The starting design is an 80-residue helical minibinder that lays its fourth helix across the β-strands of its target, a DUF3806 domain-containing protein from Bacteroidota. All structures and binding effects here are computed, not measured.

Target: MKTEHLEERINDYKASIKTVVEKKIYWKTHTRDLLLKVLNATVEQYNIGWRVQELSWINTNEAVNITFDSFPPDLIEKTNQIPTYQFLQGGALVFSQTYNGDVNVFVLYPVSGLNDDANTSTDSDLTIYTPQEITEKVIVEEVDAFLKKMIEWEVPSLKNKVGFQK

Starting binder: ESIVEKFVKFLEYVVKRFVTKKEIKEKFKEIIGDEYLKNAEEFLNEDMTEDEQRLQFRIALHYYKNDPEEFEKIVKQIFQ

A model of the two together, with the target as the first chain:
Amino acid sequence: MKTEHLEERINDYKASIKTVVEKKIYWKTHTRDLLLKVLNATVEQYNIGWRVQELSWINTNEAVNITFDSFPPDLIEKTNQIPTYQFLQGGALVFSQTYNGDVNVFVLYPVSGLNDDANTSTDSDLTIYTPQEITEKVIVEEVDAFLKKMIEWEVPSLKNKVGFQK
Amino acid sequence: ESIVEKFVKFLEYVVKRFVTKKEIKEKFKEIIGDEYLKNAEEFLNEDMTEDEQRLQFRIALHYYKNDPEEFEKIVKQIFQ
């Protein structure tokens, strides 16, 4: 059997390694900083009880998040009411680089501390980008989609006219 | 019970409960063991808030669900 197919596969493998390295370099030199810049500007402009975090989960996998507080004080605020709910964890939009250099983008829904999952699912489906594909426009569009998901997470209360409340 | 299985149990415990940073560390010792505390310094970092630790652990569980083989390799490397 000739080895022409094997040689082609070996060259494909070498090119794939180069691609992974280029993605990891691009994340560190461009995409991470762009995420921090755009997301921090968003939080500074719209003070709605969210914050930007840069996390390094397990063995150098990096993530940049925009996360709602466990209590959304600017939205509950100053009625002198005790909050009728609190989250163990507020909702979060996550941009996380994986081992192959791609960036996984997903939503973590709020989690109640009541040990009852009467609330919705805990995660959204993934969207996968290369680091190079993540532009300011993409980040803004992902934040917009994140906010829509947070609204939909609460939707039955809001749409049913009683939505005055929150 | 493997180190990976213990770590997943630890993560699942913490993400589902109101626990302090002290309680998180004590649960780590109970499930995984005191001898591994040095291996855990990056994710049991005292400079992190409880919210940051919990979010980090939720992200880790997300990766376990989506790529368990790679997650297992990473965890085994951490606890070597």
């Amino acid at each position: 059997m000739k080895t022409e197919h094997l040689e082609e596969r070996i060259n494909d493998y070498k090119a794939s390694i180069k691609t992974v390295v280029e993605k990891k370099i691009y994340w560190k030199t461009h995409t991470r900083d762009l995420l921090l810049k755009v997301l921090n500007a968003t939080v500074e402009q719209y003070n709605i009880g969210w914050r930007v975090q840069e996390l390094s989960w397990i063995n150098t996998n990096e993530a940049v998040n925009i996360t709602f507080d466990s209590f959304p004080p600017d939205l509950i605020e100053k009625t002198n009411q005790i909050p009728t709910y609190q989250f163990l964890q507020g909702g979060a939009l996550v941009f996380s680089q994986t081992y192959n250099g791609d960036v996984n983008v997903f939503v973590l829904y709020p989690v109640s501390g009541l040990n009852d999952d009467a609330n919705t699912s805990t995660d959204s489906d993934l969207t996968i980008y290369t680091p190079q594909e993540i532009t300011e426009k993409v980040i803004v569009e992902e934040v917009d989609a994140f906010l829509k998901k947070m609204i939909e997470w609460e939707v039955p209360s809001l749409k049913n006219k009683v939505g005055f409340q929150k | 019970e493997s180190i990976v299985e213990k770590f997943v149990k630890f993560l699942e415990y913490v993400v589902k409960r109101f626990v302090t940073k002290k309680e998180i560390k004590e649960k780590f010792k109970e499930i995984i063991g005191d001898e591994y505390l040095k291996n855990a310094e990056e994710f049991l970092n005292e400079d992190m808030t409880e919210d940051e630790q919990r979010l980090q652990f939720r992200i880790a569980l997300h990766y376990y669900k989506n790529d368990p083989e790679e997650f297992e390799k990473i965890v085994k490397q951490i606890f070597q």

Along that helix, Asp51 forms a salt bridge with the target's Arg51, Arg58 hydrogen-bonds to the backbone of target Tyr109, and Ile59 and Tyr63 settle around target Trp57. The fifth helix reaches the target's Ile58 and Tyr99. Each variant is compared with its parent, the best design so far.

The way I see it, leucine 55 to methionine is a predicted gain for binding. The leucine touched the target's Leu55, Thr67 and Gln89. Methionine gives up Gln89 but adds Gln53 and Ala92, so a longer, flexible side chain may fit this patch better. This variant becomes the parent.

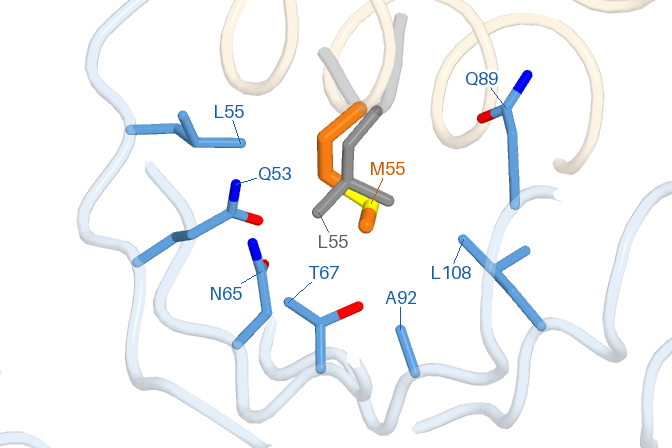
Leucine 55 to methionine near target Gln53, Leu55, Thr67 and Ala92, with the old side chain gray, the new one orange and the target blue. The close-ups each come from a single predicted structure, whose polar contacts are dashed; a bond that most other predictions lack is treated as absent in the text.

Under glutamate 42 to phenylalanine and glutamate 70 to aspartate, the interface is predicted to weaken. Phe42 trades a hydrogen bond to the backbone of target Asn59 for packing there and on Ile58. The shorter Asp70 loses target Thr98 and a backbone hydrogen bond to Tyr99. Either could be responsible, and the parent stays.

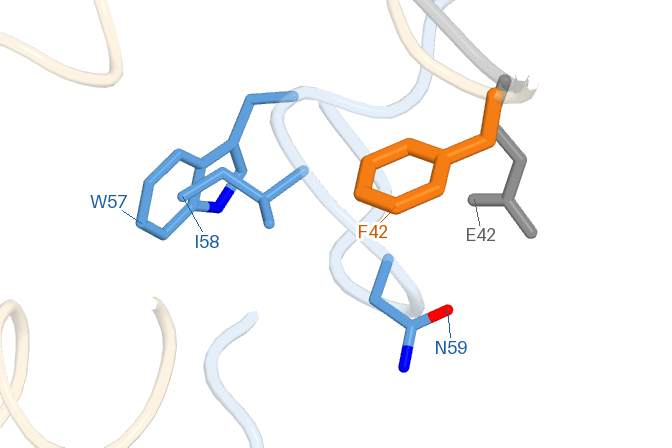
Glutamate 42 to phenylalanine beside target Trp57, Ile58 and Asn59.

A variant combining arginine 17 to tyrosine, methionine 48 to proline, glutamate 52 to threonine and glutamate 70 to lysine is expected to be far less able to bind. The binder shifts position, and charge-reversed Lys70 has no lasting contact. Thr52 still touches target Leu55, while positions 17 and 48 stay off the interface, though proline could disturb the fold.

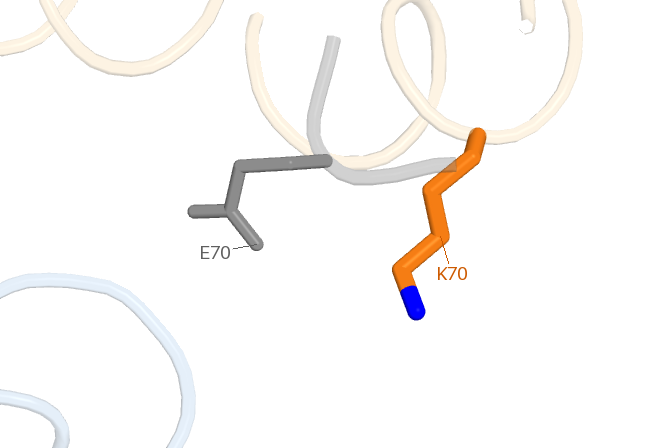
Glutamate 70 to lysine, with the old binder laid onto the new pose and no target residue close enough to draw.

Taken together, phenylalanine 18 to asparagine, phenylalanine 43 to lysine, histidine 62 to alanine and asparagine 66 to leucine are a predicted gain. Asn18 and Lys43 only graze the target. Ala62 keeps target Phe106 and swaps Leu108 for Thr122. Where Asn66 made glancing contacts, leucine rests on target Phe106, Thr122 and Ser124. A small residue may make room for a greasy neighbor, though no mutation is tested alone. All four carry forward.

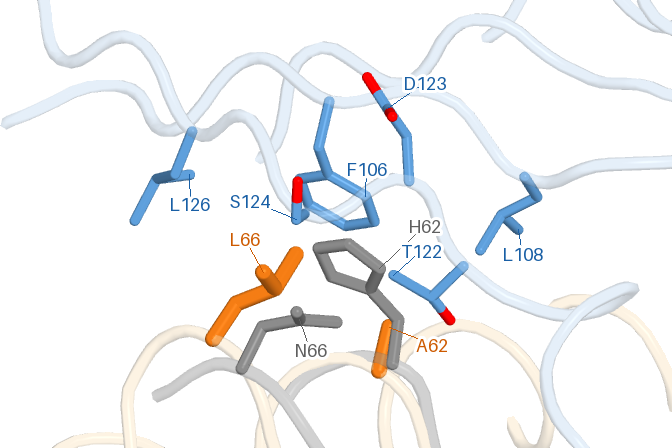
Histidine 62 to alanine and asparagine 66 to leucine near target Phe106, Leu108, Thr122 and Ser124.

With glutamine 56 to asparagine and leucine 66 to tyrosine, the modelled interface becomes weaker. Asn56 keeps target Trp57 but loses Leu55. Tyr66 trades target Ser124 for Leu126 and a backbone hydrogen bond to Asp123, while the binder's Asp67 loses its bond to target Asn104. The ring may be too bulky here.

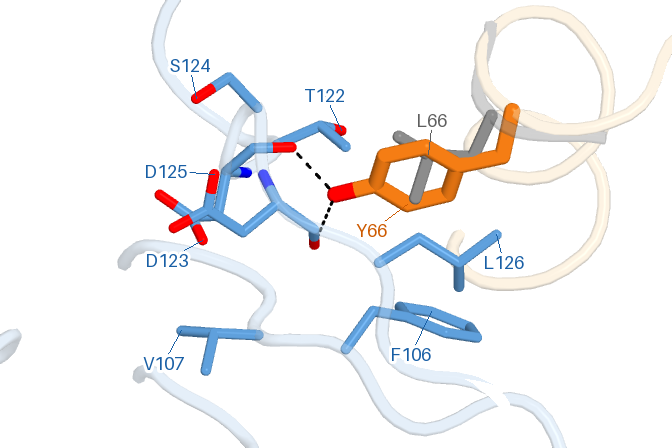
Leucine 66 to tyrosine among target Phe106, Thr122, Asp123 and Leu126.

Lysine 73 to arginine with lysine 76 to aspartate should leave predicted binding about the same. Arginine lies against target Tyr99 as lysine did, and position 76 makes no steady contact either way. The parent is kept.

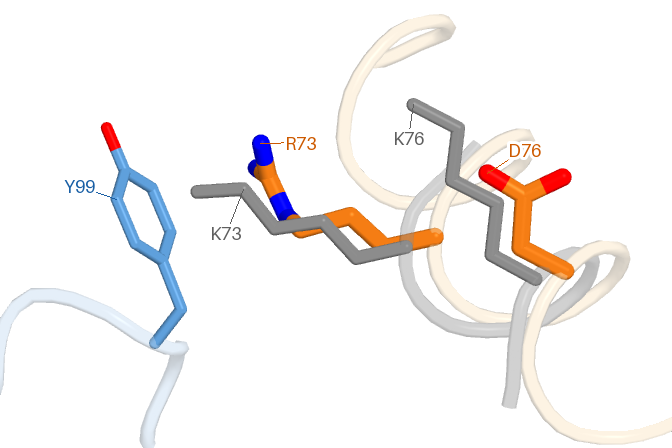
Lysine 73 to arginine and lysine 76 to aspartate, shown with target Tyr99.

I read valine 14 to glycine, alanine 62 to leucine, aspartate 67 to glutamate and glutamine 77 to phenylalanine as a large predicted loss. Leu62 trades target Thr122 for Leu108, and the binder's Leu66 comes off target Phe106, which suggests crowding. Glu67 touches target Leu126 instead of bonding to Asn104. Phe77 adds target Asn59, while Gly14 loses a faint contact and may loosen its helix.

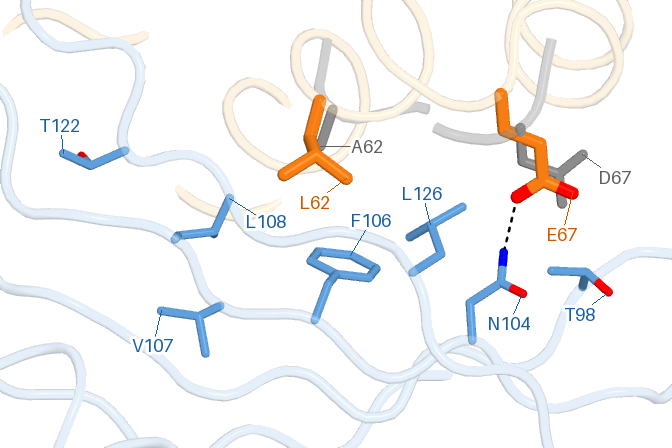
Alanine 62 to leucine and aspartate 67 to glutamate near target Asn104, Phe106, Leu108 and Leu126.

Under leucine 44 to methionine, arginine 58 to histidine, alanine 62 to methionine and tyrosine 63 to phenylalanine, the interface is predicted to become much weaker. His58 loses arginine's hydrogen bonds to target Gln89 and the backbone of Gly90 and Tyr109. Phe63, lacking a hydroxyl, cannot bond to target Ser96. Met44 leaves target Trp57, and Met62 trades Thr122 for Leu108. The lost polar anchors are plausible culprits.

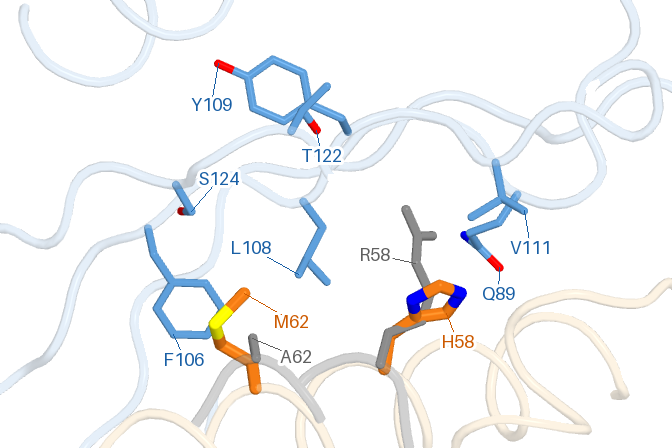
Arginine 58 to histidine and alanine 62 to methionine near target Gln89, Phe106, Leu108 and Tyr109.

The variant with isoleucine 59 to valine, leucine 66 to glutamate, glutamate 70 to asparagine and isoleucine 74 to leucine is expected to bind far less well. Val59 keeps target Val94 and adds Trp57, but Glu66 abandons Phe106, probably because a charge suits that aromatic surface poorly. Asn70 loses target Thr98, and Leu74 moves from Trp57 and Ile58 to Asn59.

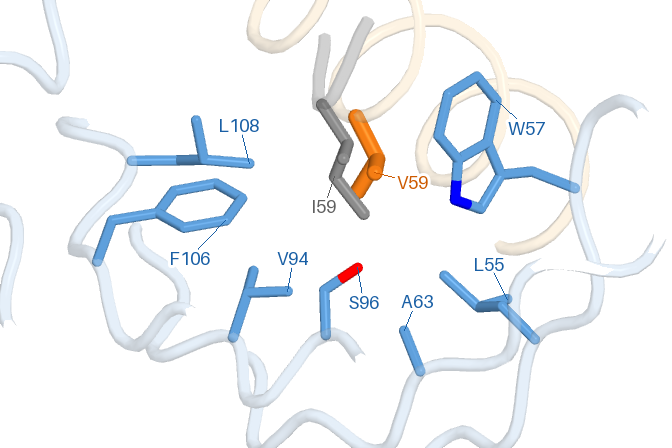
Isoleucine 59 to valine near target Trp57, Val94 and Phe106.

Leucine 66 to phenylalanine plus aspartate 67 to glutamate is a predicted loss for binding. Phe66 keeps target Phe106 but exchanges Thr122 and Ser124 for Leu126, and Glu67 again misses target Asn104. Both side chains may be too large, though their effects cannot be separated.

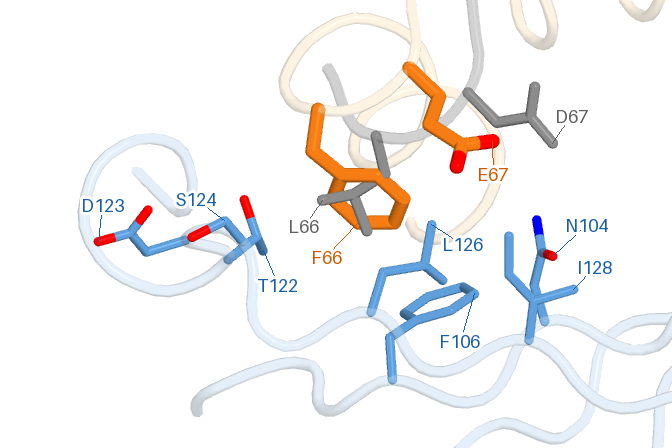
Leucine 66 to phenylalanine and aspartate 67 to glutamate near target Asn104, Phe106 and Leu126.

With phenylalanine 57 to tryptophan, alanine 60 to serine, alanine 62 to glycine and isoleucine 74 to leucine, the computed interface weakens. The binder's new tryptophan loses phenylalanine's contact with the target's Trp57, which Ser60 now only brushes. Leu74 lets go of target Ile58, and Gly62 of Phe106 and Thr122, hinting that position 62 can also be too small.

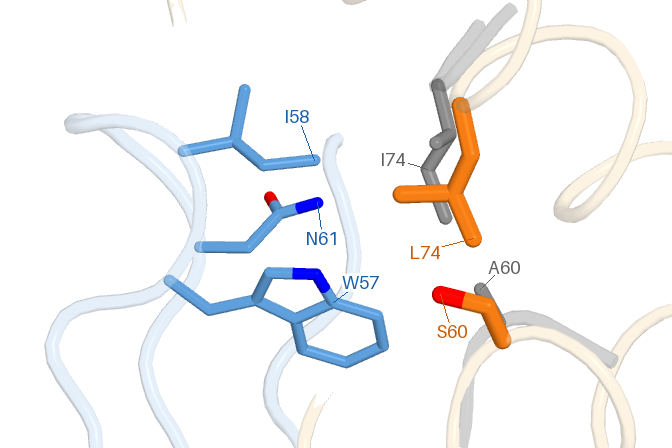
Isoleucine 74 to leucine and alanine 60 to serine near target Trp57, Ile58 and Asn61.

The lysine 29 to isoleucine variant is predicted to bind about as well as the parent. Neither side chain, on the second helix, makes steady contact with the target. The mutation is not kept.

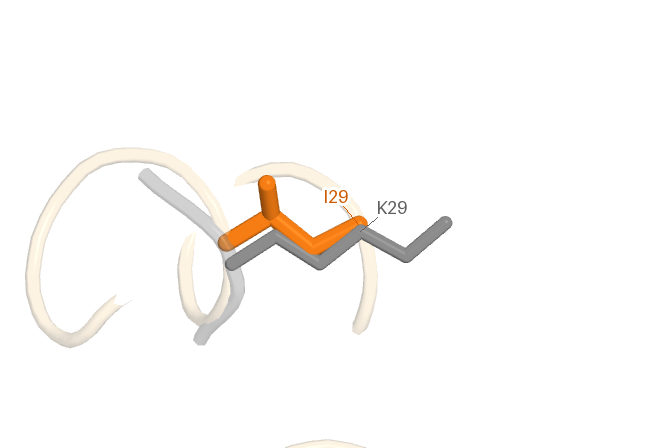
Lysine 29 to isoleucine, with no target residue close enough to draw.

To my eye, aspartate 51 to glutamate with lysine 73 to arginine is a predicted non-event. Glu51 preserves the salt bridge to target Arg51 while losing a hydrogen bond to Gln53, and Arg73 again rests on target Tyr99. Charge seems to matter more than length at 51, and the parent stands.

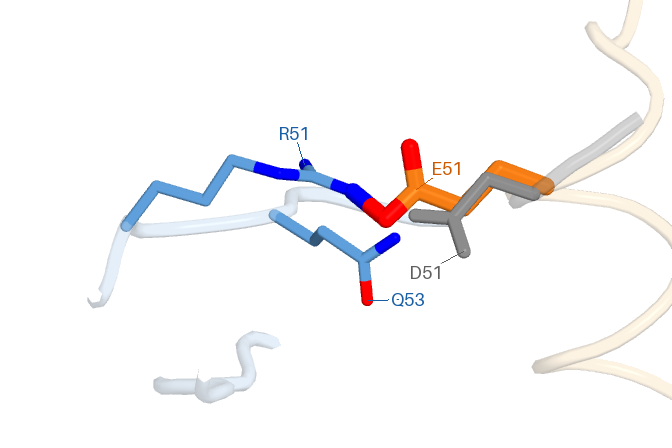
Aspartate 51 to glutamate beside target Arg51 and Gln53.

Under valine 14 to leucine, asparagine 18 to tyrosine, methionine 48 to valine and tyrosine 63 to asparagine, the interface is expected to weaken. Asn63 bonds to target Ser96 and Asn104 and touches Trp57, but loses the ring's packing on Phe106. Tyr18 leans on target Leu88, while Leu14 and Val48 make no lasting contact. The salt bridge to target Arg51 also disappears, so the cause is uncertain.

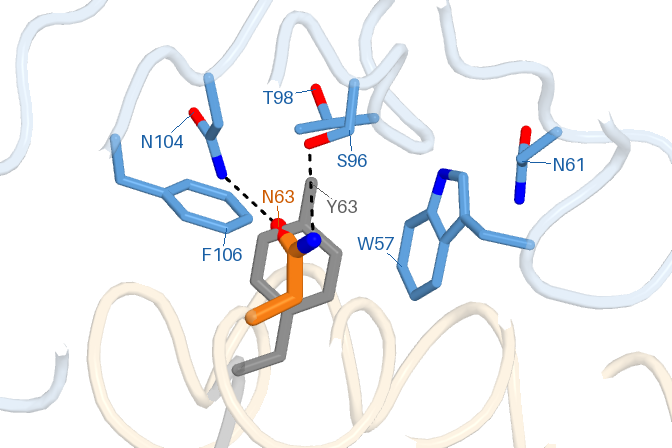
Tyrosine 63 to asparagine among target Trp57, Ser96, Asn104 and Phe106.

The variant with glutamine 56 to alanine and aspartate 67 to asparagine is predicted to be better able to bind. Ala56 drops target Leu55 but keeps Trp57, and Asn67 retains the bond to target Asn104 without a charge. The binder's Met48 now reaches target Trp57, and its Tyr63 adds packing on Ser96 and Thr98. Helix-friendly alanine may allow a closer fit, but either mutation could be helping. Both enter the parent.

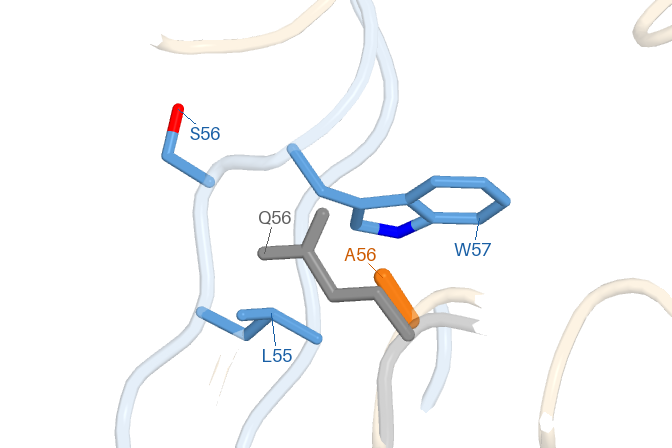
Glutamine 56 to alanine beside target Leu55, Ser56 and Trp57.

Leucine 11 to alanine with arginine 54 to isoleucine is, in prediction, a non-event for binding. Position 11 stays off the interface, and Ile54 only skims target Gln89, where arginine packed, suggesting that this contact contributes little. Neither is kept.

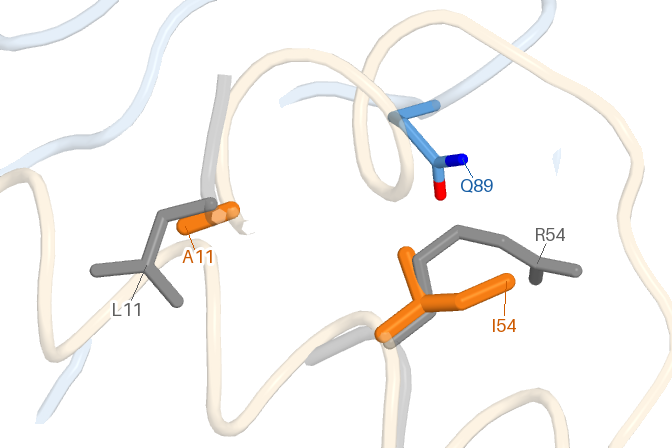
Arginine 54 to isoleucine and leucine 11 to alanine, shown with target Gln89.

The best design overall is therefore the parent carrying Asn18, Lys43, Met55, Ala56, Ala62, Leu66 and Asn67. It is predicted to bind far better than the start, with a confidently modelled interface.

Final binder: ESIVEKFVKFLEYVVKRNVTKKEIKEKFKEIIGDEYLKNAEEKLNEDMTEDEQRMAFRIALAYYKLNPEEFEKIVKQIFQ

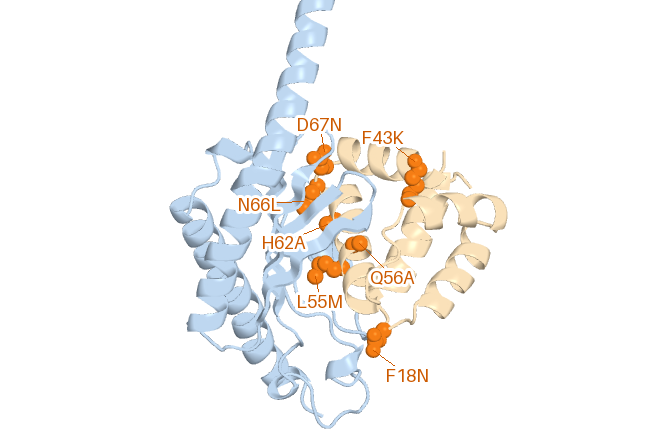
The final complex, with the target pale blue, the binder pale orange and side chains that differ from the start as orange spheres.

For this target, the predictions favor a helix with closely fitted nonpolar side chains: methionine at 55 against target Gln53 and Leu55, alanines at 56 and 60 against Trp57, and Ile59, Ala62 and Leu66 around Phe106. Polar anchors accompany them: an acid at 51 for target Arg51, Arg58 for the backbone of Gly90 and Tyr109, Tyr63 for Ser96, and a short amide or acid at 67 for Asn104. On the next helix, they favor Glu70 by target Thr98 and Tyr99, and Ile74 by Trp57.

They disfavor bulk or glycine at 62, rings or a negative charge at 66, glutamate at 67, and the replacements tried at 58, 63, 70 and 74. Those warnings all come from combined mutations, so each is an inference about the individual position.